The binder covers an edge of the target where strands lie side by side, and the surface it meets there is mixed. Greasy side chains and a tryptophan sit among several positive charges, with a few acidic residues around them. The target is diaminopimelate epimerase from the Brucella/Ochrobactrum group, perhaps only one domain of it. In bacteria this enzyme helps make a building block for lysine and the cell wall. The binder is a nanobody, a single antibody domain that reaches its target mostly through three loops, CDR1, CDR2 and CDR3.

Target sequence: MAVTLLHGTGNLICDGVDVGGVEFSIASPEDGPDVTRRGKVWGNKAAVAAAMNATKTELAVPESGGLLLLDIQEQDRDGGALFTVLQPATV

Starting nanobody: QVQLVESGGGVVQTGDSLMLSCTVSGHISNVNSLGWFRQTPRKQREFVAAIIVIFDATIYGNSVKGRFTVSRDNAKNMVYLRMNSLKPEDTAVYFCAVGSRFSRLHEGPEYYDYWGQGTQVTVSS

Residues are numbered sequentially along each chain as shown. Structures and outcomes alike are computed predictions, and none has been checked by experiment.

In the starting model, CDR2 lies across the middle of the site. Binder F55 rests on target L5, S25, A27, R38, G39 and K40, and its backbone hydrogen-bonds to R38. Around it, I54 touches K40, A57 and I59 lie against V3, I59 also reaches L5, and T58 pairs with the backbone of M1 and V3. On one side, N30 of CDR1 hydrogen-bonds to R77. On the other, CDR3 brings F102 to S25, K40 and W42, while R104 and L105 meet H7. R104 also forms a salt bridge with E23. From the framework, Y60 touches A2 and K65 forms a salt bridge with E30.

## Trial 1: F55R

This mutation replaces the central CDR2 phenylalanine with arginine. The variant is far inferior by the score, so the starting design remains the best so far. F55 had lain across six target residues, from L5 to K40, but the model does not settle on a position for R55. A likely reason is that a long, charged side chain cannot replace the broad aromatic contact.

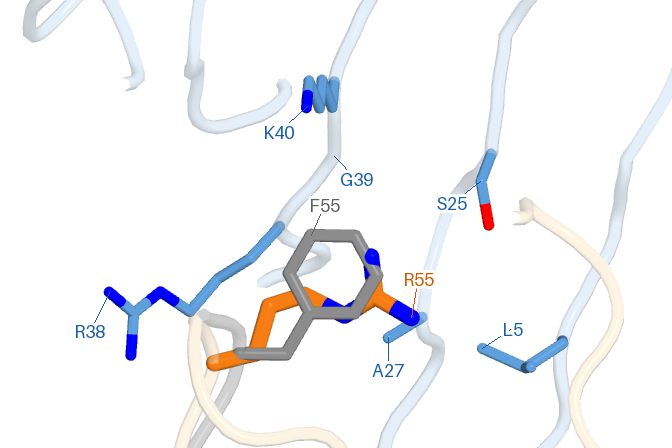
F55R laid onto the earlier design's pose, with the old side chain in gray, the new one in orange and target residues L5, S25, A27, R38, G39 and K40 in blue. These views use one predicted model apiece and draw its polar contacts as dashes; only those that persist from model to model count as bonds in the text.

## Trial 2: F102M

In CDR3, F102 becomes methionine. The modelled interface deteriorates, and the mutation is not kept. The phenylalanine had been in contact with target S25, K40 and W42, whereas M102 has no reliably predicted placement. Methionine is also greasy, but it has no ring, and that may be what is missed beside W42 and K40.

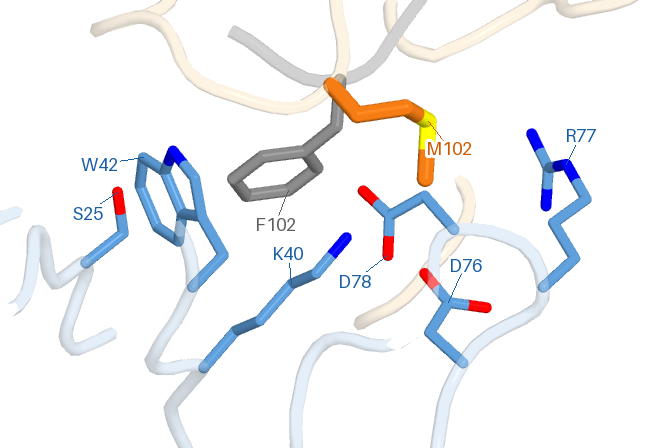
Close-up of F102M with target residues S25, K40, W42, D76, R77 and D78.

## Trial 3: F102Y/L105G

Two CDR3 mutations arrive together: F102 becomes tyrosine and L105 becomes glycine. The modelled interaction gets weaker, and the starting design still leads. Before the change, F102 touched S25, K40 and W42, and L105 touched H7. Neither replacement is placed with confidence. Glycine has no side chain to offer H7, while tyrosine keeps the ring but adds a polar group. The pair does not show which mutation costs more.

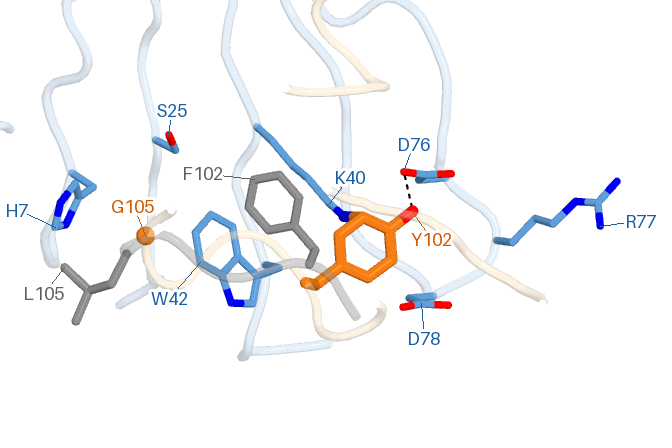
Close-up of F102Y/L105G with target residues H7, S25, K40, W42, D76, R77 and D78.

## Trial 4: V31Y

V31, in CDR1, becomes tyrosine. The score stays about level, so the variant does not displace the best design so far. V31 only grazes target R77, and Y31 does no more. Elsewhere, the model loses the N30 hydrogen bond to R77 and the F55 contacts with S25 and K40. The contacts alone do not explain why the score holds despite those losses.

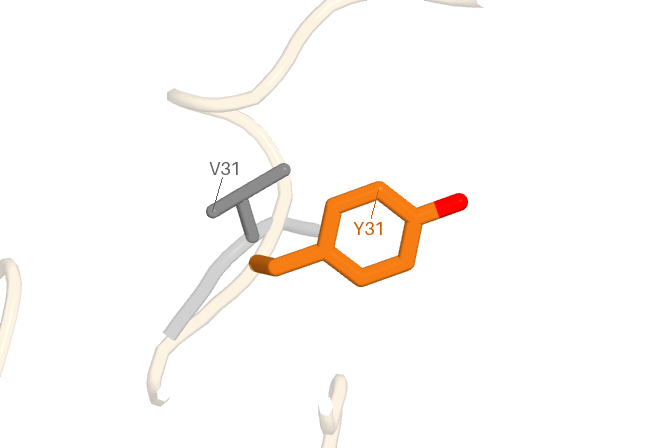
Close-up of V31Y, with no target residue close enough to be drawn.

## Trial 5: R104P/L105E

Here two neighbours in CDR3 change: R104 becomes proline and L105 becomes glutamate. The pair is superior by the score, and both mutations are carried forward in a new best design.

R104 had made several polar contacts, to H7, to the backbone of G8 and to E23. P104 gives up the polar ones and instead lies against H7 and W42. E105 stays beside H7 and adds a hydrogen bond to it. The exchange also costs F55 its contact with K40 and F102 its contact with S25. One inference is that a compact, nonpolar residue suits the space between H7 and W42, but the trial does not separate the two mutations.

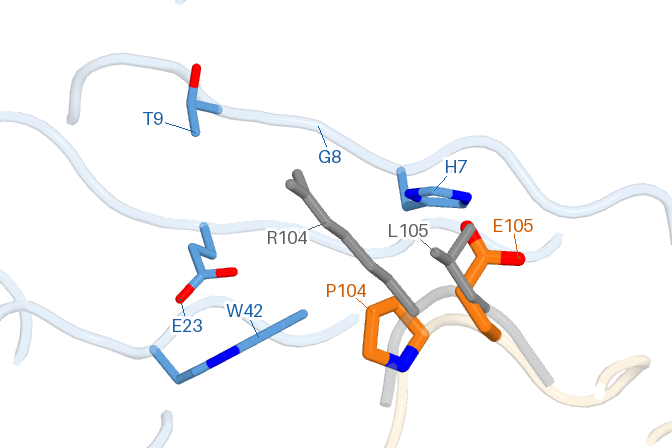
Close-up of R104P/L105E with target residues H7, G8, T9, E23 and W42.

## Trial 6: N32D

In CDR1, N32 becomes aspartate. The modelled interface improves, and N32D joins the best design so far. Neither the old side chain nor the new one makes a steady contact with the target, so the contacts do not account for the gain. The added negative charge might be favoured by the positively charged R77 nearby, but that is only an inference.

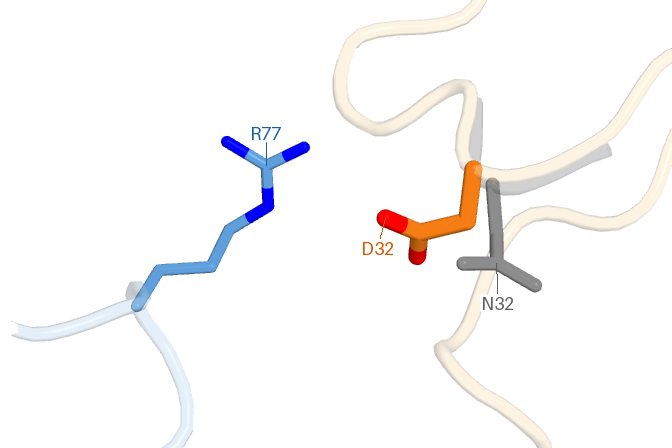
Close-up of N32D with target residue R77.

## Trial 7: N30Y/F102I

This variant joins a CDR1 mutation, N30 to tyrosine, with a CDR3 mutation, F102 to isoleucine. It is far inferior by the score and is set aside. N30 had touched and hydrogen-bonded to target R77, while Y30 hydrogen-bonds to D76 instead. I102 keeps the contacts with K40 and W42 and gains D78. New contacts therefore do not guarantee a better prediction. Losing the aromatic ring at 102 may contribute, as may losing the R77 contact, and the two cannot be separated here.

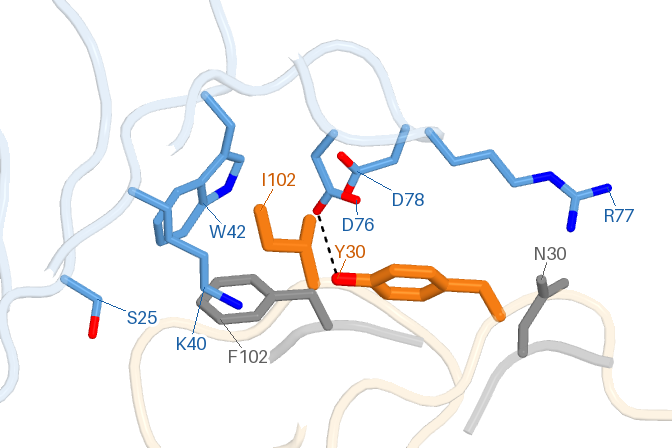
Close-up of N30Y/F102I with target residues S25, K40, W42, D76, R77 and D78.

## Trial 8: F55Q

The central CDR2 phenylalanine becomes glutamine. The modelled interaction gets much weaker, and F55 stays. In the current best design, F55 covers L5, S25, A27, R38 and G39. Q55 only grazes V3, L5, A27 and R38, and the whole binder is predicted in a different pose. Glutamine is polar and has no ring, so it probably fills this patch poorly.

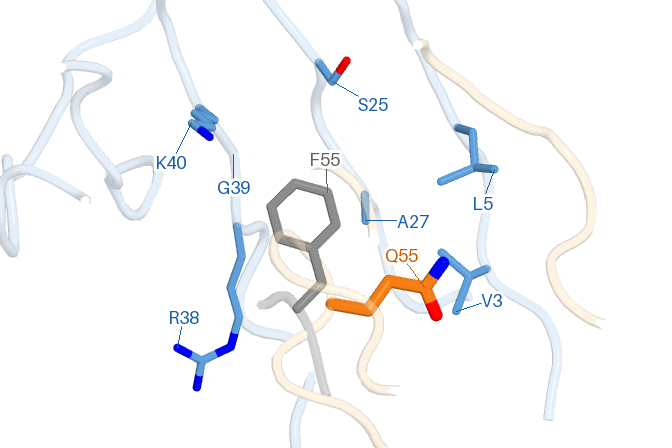
Close-up of F55Q with target residues V3, L5, S25, A27, R38, G39 and K40.

## Trial 9: F55W

The same position now receives tryptophan. The score barely moves, and the best design so far is left unchanged. W55 still lies against S25, A27, R38 and G39, though it gives up L5, and F102 regains contact with S25. A second large aromatic side chain thus appears able to do much the same job.

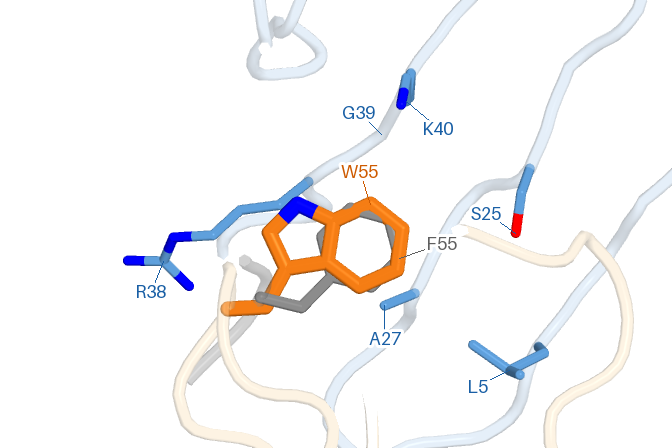
Close-up of F55W with target residues L5, S25, A27, R38, G39 and K40.

## Trial 10: V31Y/F102Q

V31 in CDR1 becomes tyrosine while F102 in CDR3 becomes glutamine. The modelled interface deteriorates sharply, and neither mutation is kept. V31 had only grazed R77, while F102 had rested on K40 and W42. Neither new side chain has a confident position. V31Y alone was roughly neutral in the starting design, which points towards the loss of the greasy ring at 102, although the background has since changed.

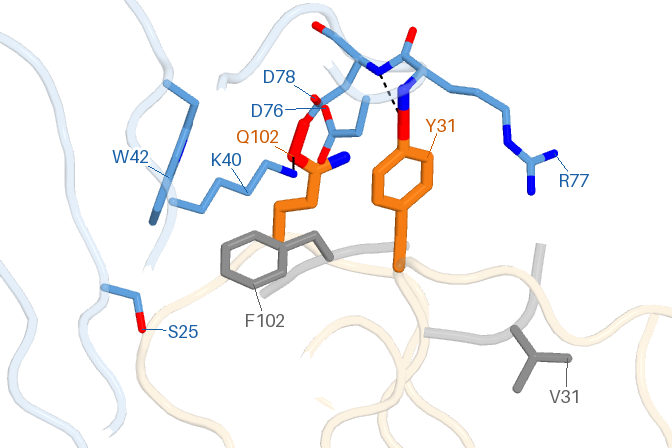
Close-up of V31Y/F102Q with target residues S25, K40, W42, D76, R77 and D78.

## Trial 11: D32N/F55S

This variant returns position 32 to asparagine and turns F55 into serine. It ranks far below the best design so far, which stands. Position 32 has no steady target contact in either form. S55 has none either, where F55 had touched five target residues, and the predicted pose shifts. Serine is small and polar, so an emptied central patch is a plausible cause, but undoing N32D may also cost something.

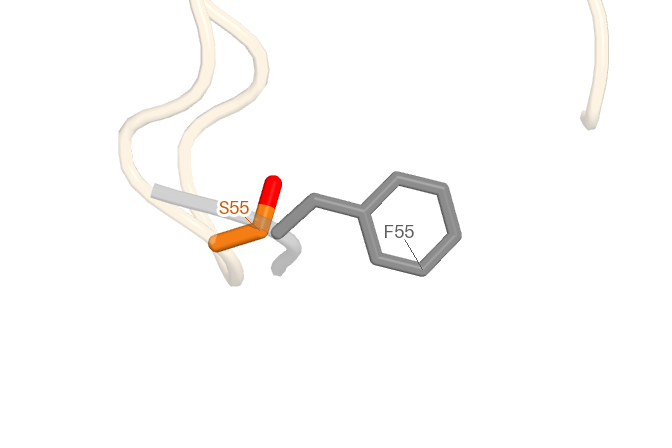
Close-up of F55S from this variant, with the old binder laid onto the new pose and no target residue close enough to be drawn.

## Trial 12: F55E

F55 becomes glutamate. By the score the variant is far inferior, and it is dropped. The phenylalanine's contacts with L5, S25, A27, R38 and G39 give way to a side chain the model cannot place reliably. A negative charge might seem suited to R38 and K40, but it apparently does not make up for the lost aromatic surface.

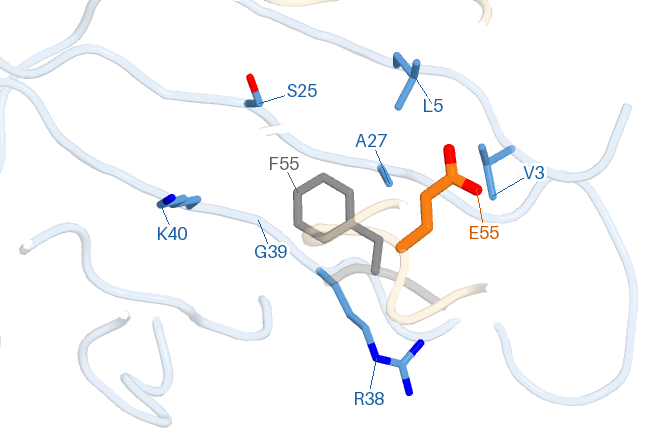
Close-up of F55E with target residues V3, L5, S25, A27, R38, G39 and K40.

## Trial 13: P104I

The proline at CDR3 position 104 becomes isoleucine. The modelled interaction weakens greatly, and P104 is retained. Both side chains touch H7 and W42, so the listed contacts give no reason for the drop. Greasy contact alone is evidently not enough here.

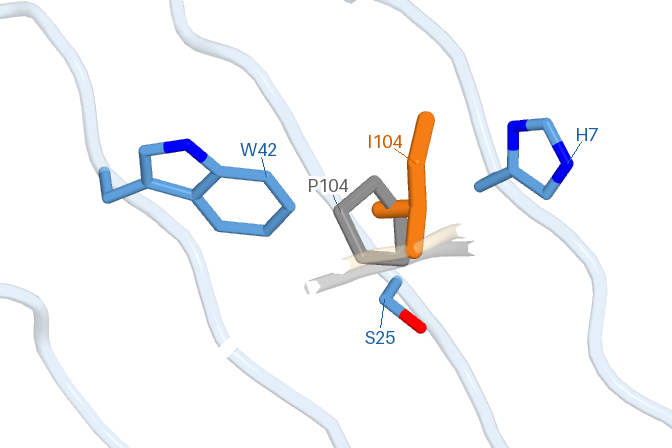
Close-up of P104I with target residues H7, S25 and W42.

## Trial 14: G99L

G99, near the start of CDR3, becomes leucine. The variant is superior by the score, and G99L is carried forward. Neither glycine nor leucine steadily touches the target, so the contacts leave the gain unexplained. Any benefit may come from within the nanobody, where a larger greasy side chain could support the loop, but nothing in the modelled interface confirms it.

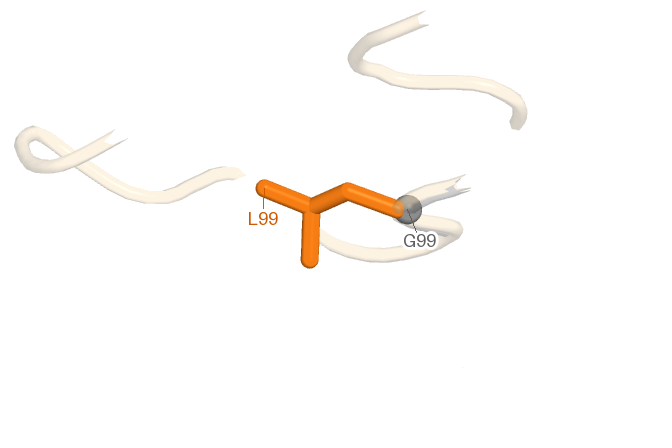
Close-up of G99L, with no target residue close enough to be drawn.

## Trial 15: F102L

F102 becomes leucine, with no other change. The modelled interface becomes much worse, and the phenylalanine stays. L102 still meets K40 and W42, but N30 loses its contact with R77 and F55 its contact with K40. Leucine is greasy yet not aromatic, which suggests that the ring itself matters at this position.

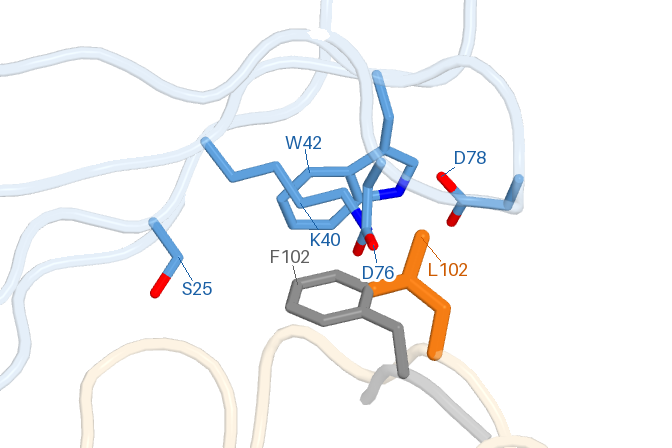
Close-up of F102L with target residues S25, K40, W42, D76 and D78.

## Trial 16: I54L

In CDR2, I54 becomes leucine, an isomer of the same size and similar greasiness. Even so, the score falls a long way, and I54 is kept. I54 had touched K40, while L54 turns to L82, and F55 loses K40 as well. The difference in side-chain shape may be enough to disturb the contacts around K40.

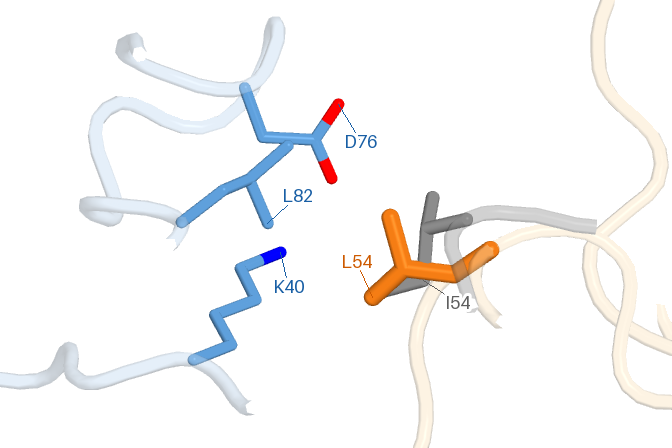
Close-up of I54L with target residues K40, D76 and L82.

## Trial 17: A57K

A57, also in CDR2, becomes lysine. The variant is far inferior, and the best design so far is unchanged. The small alanine had rested against V3, but K57 has no confident position. A long, charged side chain is probably a poor match for the greasy surface at V3.

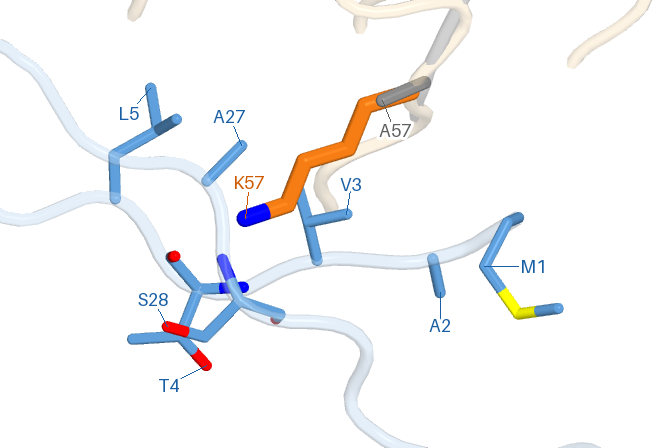
A57K laid onto the earlier design's pose, with target residues M1, A2, V3, T4, L5, A27 and S28.

## The final design

The overall best is the variant from trial 14, which carries N32D, G99L, R104P and L105E. It ranks far above the starting design, and its predicted interface is held with moderate confidence.

Final nanobody: QVQLVESGGGVVQTGDSLMLSCTVSGHISNVDSLGWFRQTPRKQREFVAAIIVIFDATIYGNSVKGRFTVSRDNAKNMVYLRMNSLKPEDTAVYFCAVLSRFSPEHEGPEYYDYWGQGTQVTVSS

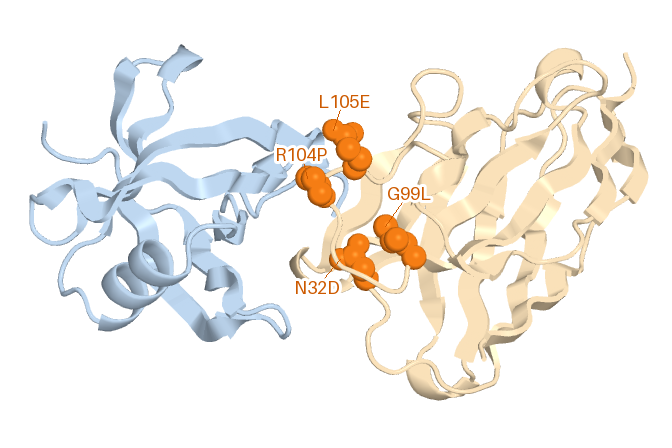
The whole final complex, with the target in pale blue, the binder in pale orange and the side chains that differ from the start shown as orange spheres.

## What this target wants from a binder

The predictions favor a large aromatic side chain at binder position 55, over target L5, S25, A27, R38 and G39. Phenylalanine and tryptophan score about equally, whereas arginine, glutamine and glutamate all fall far behind, as does serine when paired with D32N. At 102, beside K40 and W42, phenylalanine is favored. Methionine and leucine each lose on their own, and tyrosine, isoleucine and glutamine lose in combinations that leave their share uncertain.

Next to these anchors, small differences matter. Isoleucine is preferred to leucine at 54, near K40, and small alanine to lysine at 57, against V3. Around H7, proline at 104 and glutamate at 105 improve the prediction together, and proline clearly outranks isoleucine at 104. That pair gave up a salt bridge to E23, so more polar contacts need not mean a better design.

Aspartate at 32 and leucine at 99 are also favored, though neither touches the target steadily. Asparagine at 30 is worth keeping for its contact with R77, but its only replacement was tested alongside F102I. T58, I59, Y60 and K65 make contacts too, but they were never varied, so their importance remains open. Above all, the predictions advise against putting polar or charged side chains where the two central aromatics sit.